Side-chain swaps in a minibinder for UPF0125 protein JSR36_01940

The target was UPF0125 protein JSR36_01940, from Pseudomonadota.

Target sequence: MSGAPDKGCTVAYATPGRQFLWPLRLPAGASIGDALAAARAQAGDAGEAVPWDRALVGIFGQVRRRSDGFADGDRIEIYRPLAHDPRERRREQVARARRAGRGG

Starting binder sequence: MVTVIVSGIDKDGNTRTLTARVPESEVDDTAERFVKILKELGYPKIVVSMEFEDGTLELYQVEAVQ

All structures and binding effects described here were computed, and none were measured.

The predicted effect of the binder swap Y60F on binding was neutral. In the binder's fourth strand, Y60 lay against target R80 and L82, and phenylalanine did the same. The ring appeared to supply these contacts without help from the hydroxyl. The starting design remained the parent, the sequence on which the next variant was built.

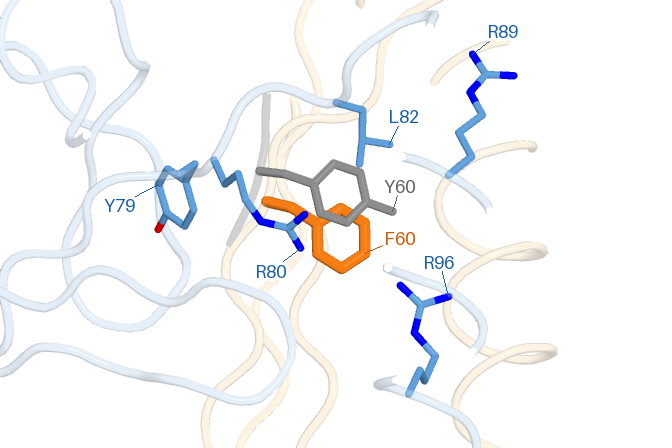
Y60F with target R80, L82 and R89, showing the old side chain in gray, the new one in orange and target residues in blue. Throughout, dashed lines are the polar contacts of just the one model drawn; the description keeps to bonds found in a majority of the models.

F52Y, in the binder's third strand, was likely neutral for binding relative to the parent. The phenylalanine only grazed target R96, and tyrosine made no lasting contact with the target. The added hydroxyl found no partner there, and the swap was not kept.

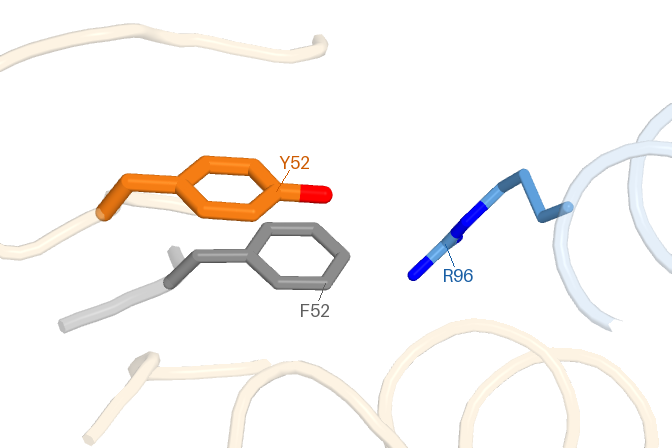
F52Y with target R96.

The Q61A variant was predicted to be a stronger binder than the parent. Binder Q61, in the fourth strand, rested against target L56 and formed backbone-to-backbone hydrogen bonds with target R80 and L82. Alanine gave up the L56 contact but kept the hydrogen bonds, which need no particular side chain. The backbone may have been what counted here, with the long polar glutamine costing more to accommodate than it returned. This variant became the parent.

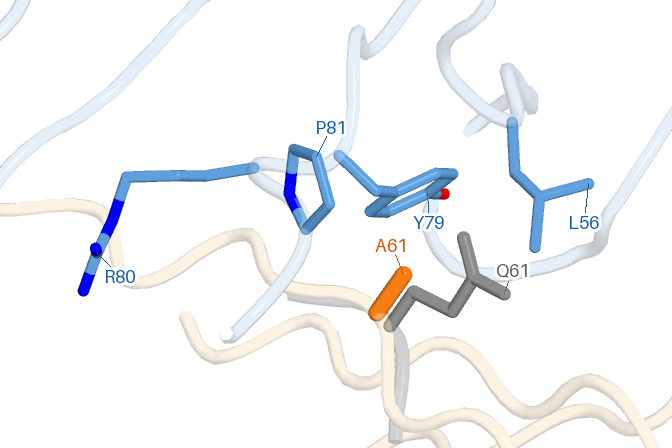
Q61A with target L56, Y79, R80 and P81.

Set against that parent, the E51Q variant was indistinguishable in predicted binding. E51, in the binder's third strand, formed a salt bridge with target R75, and glutamine replaced it with a hydrogen bond. An uncharged polar partner seemed to serve this arginine about equally well. The parent kept E51.

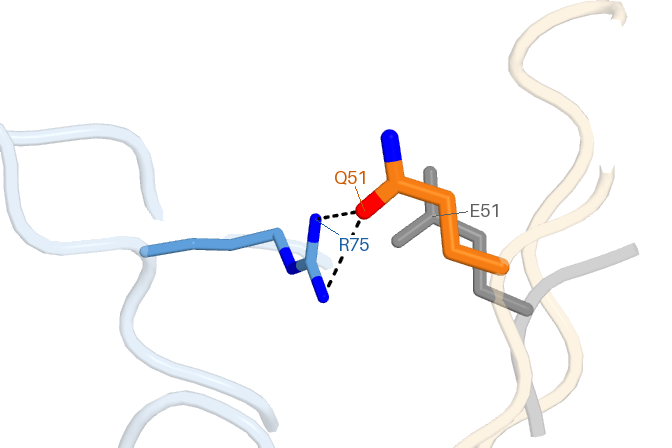
E51Q with target R75.

Together, M50A and E51D had a neutral effect on computed binding. At binder position 50, in the third strand, neither methionine nor alanine held a contact with the target. Next door, the shorter aspartate still formed the salt bridge to target R75, suggesting some latitude in reach as well as charge. Binder T17 also gained a hydrogen bond to target Q62, but neither swap was carried forward.

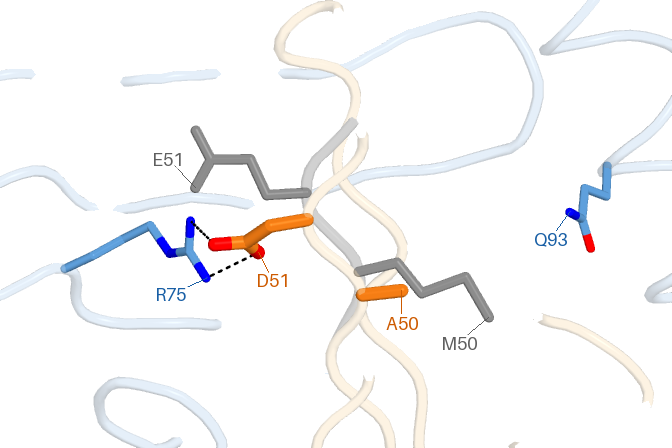
M50A and E51D with target R75 and Q93.

The pair V47Y and A61E was likely very detrimental to binding relative to the parent. Binder V47, in the third strand, sat against target L56, V63 and Y79, and tyrosine met the same residues. Binder E61 kept the backbone hydrogen bonds and added contact with target P81, while binder K45 lost touch with target L56. A bulky ring may have crowded a patch that suited valine, or glutamate may have been poorly placed in largely nonpolar surroundings. The two effects could not be separated, and both swaps were dropped.

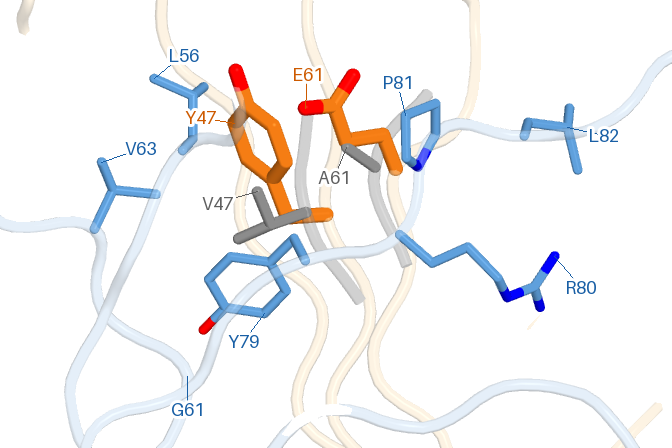
V47Y and A61E with target L56, V63, Y79 and P81.

Built from the same parent, the E63P variant was modelled as the stronger binder. Binder E63, in the loop after the fourth strand, had no persistent contact with the target, whereas proline settled against target L82 and H84. Its ring offers a compact nonpolar surface and restricts the backbone, and either property could have helped extend the interface past the end of the strand. The new parent carried Q61A and E63P.

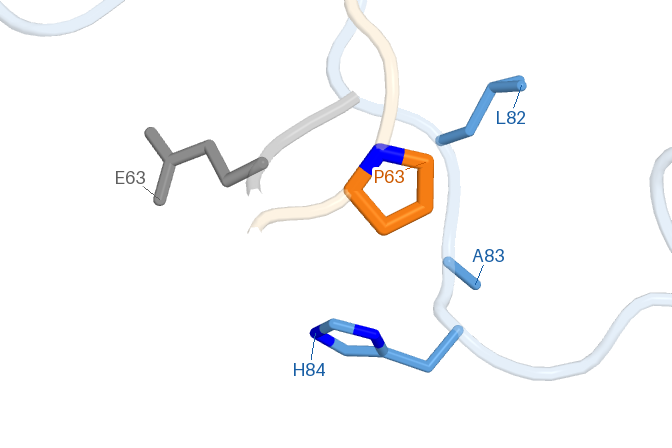
E63P with target L82, A83 and H84.

The variant with E24I and L57R was inferior to this parent in predicted binding. In the binder's helix, E24 only brushed target R96 and A100, while isoleucine made firmer contact with A100. In the fourth strand, binder L57 lay against target R75, with its backbone hydrogen-bonded to target Q19. Arginine lost that bond and brought a positive charge close to R75. Binder D28 and E58 also lost their salt bridges to target R89, and binder S7 its hydrogen bond to the backbone of target G61. Repulsion between the arginines was a plausible cause, though L57R was not tried alone. Neither swap was kept.

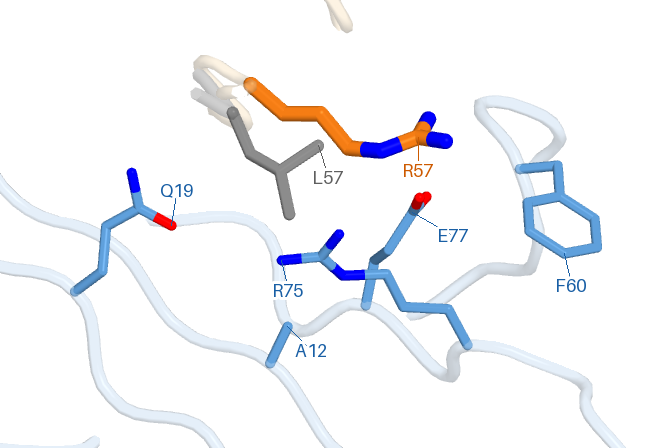
L57R with target Q19, R75 and E77.

The computed effect of V27D with Y60Q was neutral. In the binder's helix, position 27 traded a glancing contact with target R96 for one with Q93. Binder Y60, which in this parent touched target L82 and R89 and hydrogen-bonded to R89, held only L82 once it became glutamine. The salt bridges from binder D28 to target R96 and from binder E58 to target R89 disappeared, as did the bond from binder S7 to target G61, while binder T17 gained contact with target Q62. As with Y60F, tyrosine seemed replaceable, although V27D could have masked a cost. The parent was unchanged.

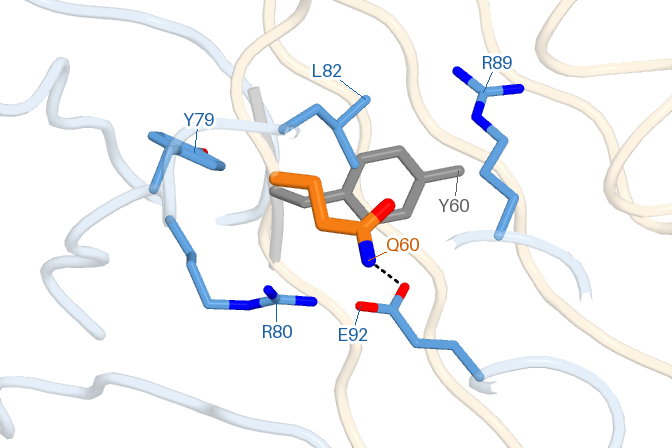
Y60Q with target R80, L82 and R89.

I5T and T15V together were likely beneficial for binding relative to the parent. In the binder's first strand, threonine kept the contact that I5 had made with target G61. In its second strand, T15 had only skimmed target V63, and valine sat firmly against it. Valine resembles threonine in shape but has a methyl in place of the hydroxyl, which should suit a nonpolar neighbor, though neither swap was isolated to earn the credit. The gain came despite binder S7 losing its hydrogen bond to target G61. Both swaps joined the parent.

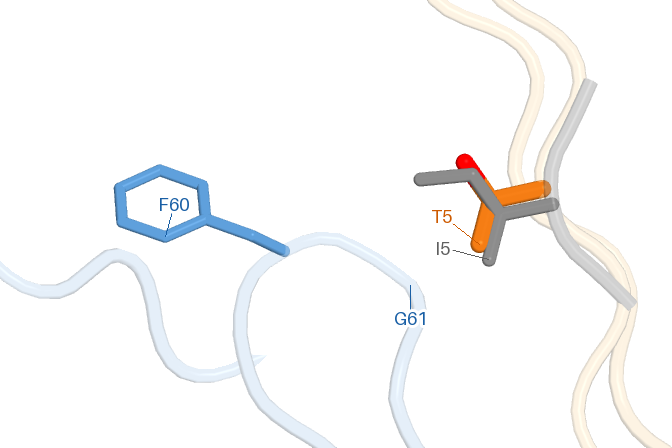
I5T with target F60 and G61.

The K39Q variant was expected to be neither a stronger nor a weaker binder than the new parent. Neither side chain at this position in the binder's helix engaged the target. Elsewhere, binder D28 and Y60 lost contacts with target R89, and binder G55 lost its backbone hydrogen bond to target Q19, which suggested that these contacts could lapse at little cost. The parent kept K39.

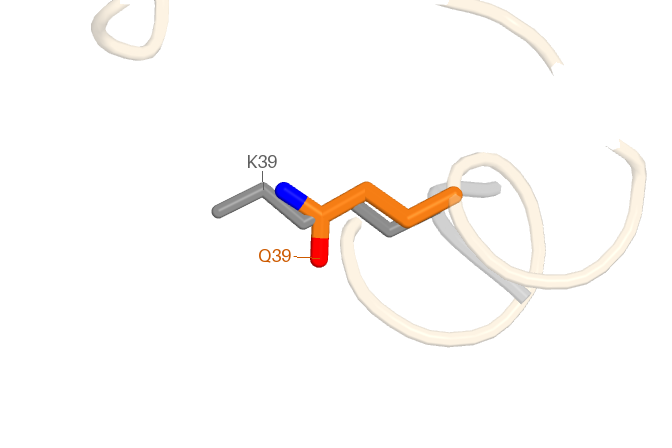
K39Q, with no target residue close enough to be drawn.

Compared with the parent, the K45I variant showed inferior predicted binding. Binder K45, in the third strand, leaned on target L56, as did isoleucine. Binder S7, however, lost its contact with target Q62 and its hydrogen bond to the backbone of target V63, bonding to the G61 backbone instead. Lysine's long, flexible chain may have fitted beside L56 better than a branched one, although the local contact alone did not explain the loss. The swap was dropped.

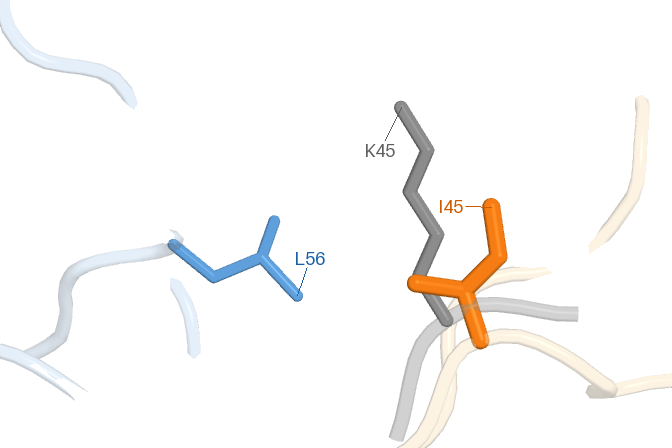
K45I with target L56.

The predicted effect of S7Y on binding was strongly detrimental. Serine, in the binder's first strand, nestled against target Q62 and V63 and hydrogen-bonded to the V63 backbone. Tyrosine instead touched target G61 and bonded to its backbone. Binder T5 lost contact with target G61 and binder V15 with target V63, while binder Y60 gained contact with target R80. The large ring probably pushed this side of the binder away from a target loop that serine could approach closely. S7 stayed.

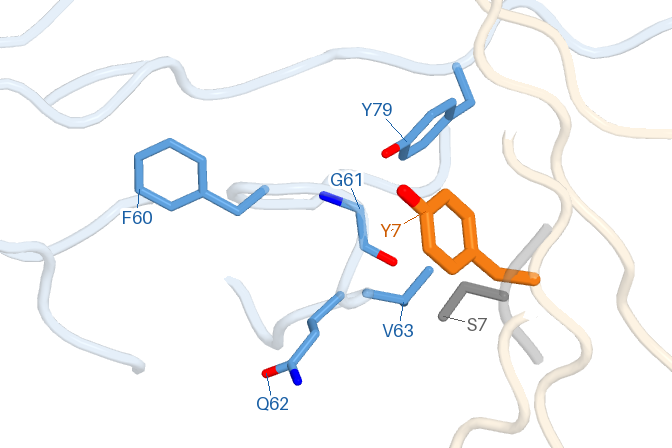
S7Y with target G61, Q62 and V63.

A64P was likely neutral for binding relative to the parent. In the binder's terminal loop, A64 made a backbone hydrogen bond to target H84. Proline, which has no backbone amide hydrogen to donate, lost that bond and rested against H84 instead. The exchange appeared to be about even, and the swap was not kept.

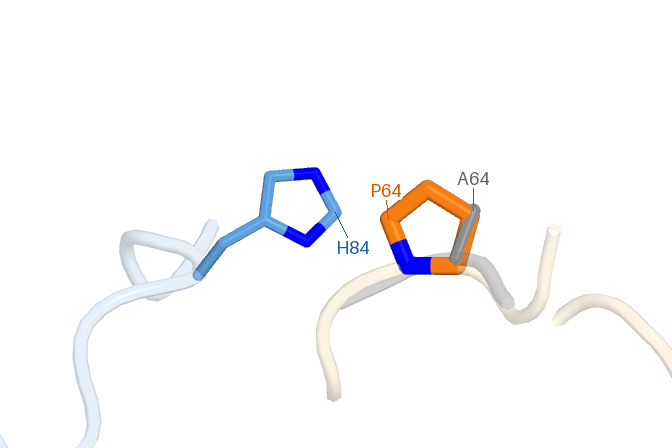
A64P with target H84.

Built from the same parent, the M50L variant was modelled as neither stronger nor weaker. Methionine and leucine alike made only faint contact with target R89 and R96 from the binder's third strand, and the bond from binder G55 to target Q19 lapsed again. Along with the earlier alanine, this suggested that position 50 contributed little to the interface. The parent kept M50.

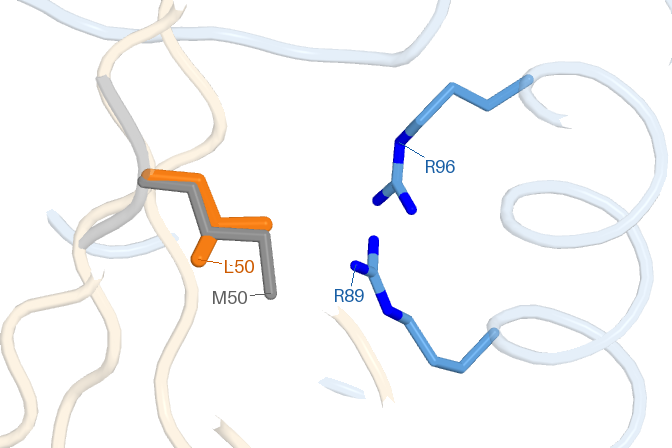
M50L with target R89 and R96.

The variant with K45E and E58D was computed to be inferior to the parent in binding. Glutamate at binder position 45 still touched target L56. In the fourth strand, binder E58 formed salt bridges with target R89 and R96, whereas the shorter aspartate paired with R80 and R96 and touched target P16. Binder L59 and Y60 gained contacts with target R80, L59 also reached target A14, and binder G55 lost its bond to target Q19. The contacts gave no clear reason for the decline. Losing lysine 45 would fit the K45I result, but E58D may also have contributed. Neither swap was kept.

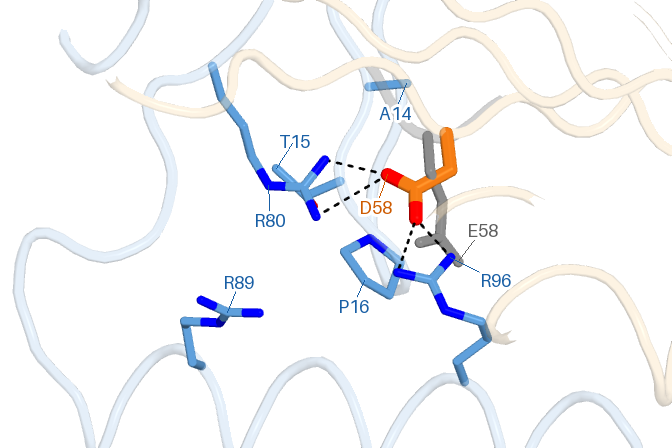
E58D with target P16, R80, R89 and R96.

The best design overall carried I5T, T15V, Q61A and E63P. It was predicted to bind far better than the starting design, and its interface was modelled with confidence.

Final binder sequence: MVTVTVSGIDKDGNVRTLTARVPESEVDDTAERFVKILKELGYPKIVVSMEFEDGTLELYAVPAVQ

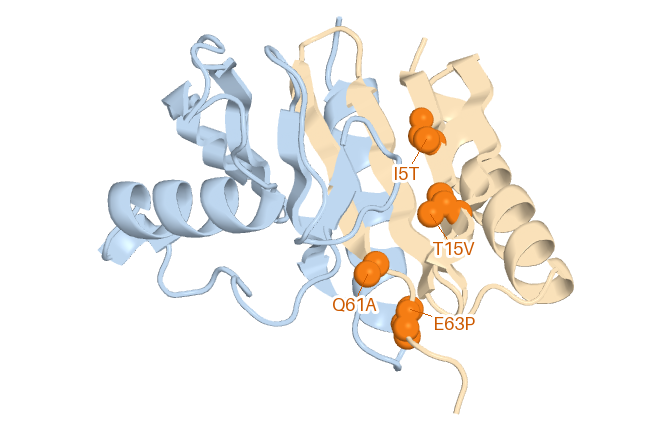
The final complex, with the target in pale blue, the binder in pale orange and the side chains that differ from the start as orange spheres.

The predictions favored a binder whose fourth strand paired with the target backbone, through L59 and A61, at target R80 and L82. Binder L59 also covered target A12, E77 and Y79. Small alanine was preferred at binder position 61, and proline at 63 continued the interface along target L82, A83 and H84.

Around target L56, the G61 to V63 loop and Y79, the predictions favored a close fit from modest side chains. These were small, polar S7, nonpolar I9 and V47, and the pairing of T5 with V15, flanked by the long chain of K45. Facing the target's arginines, the best design used acidic residues, E51 for R75 and D28 and E58 for R89 and R96. Individual salt bridges seemed dispensable, however, and binder positions 39, 50, 51, 52, 60 and 64 tolerated the swaps tried.

The clearest things to avoid, by these predictions, were a bulky ring at binder position 7 and the replacement of K45 with isoleucine. Tyrosine at binder position 47, glutamate at 45 or 61, and a positive charge facing target R75 were also suspect, though each was seen only alongside another swap.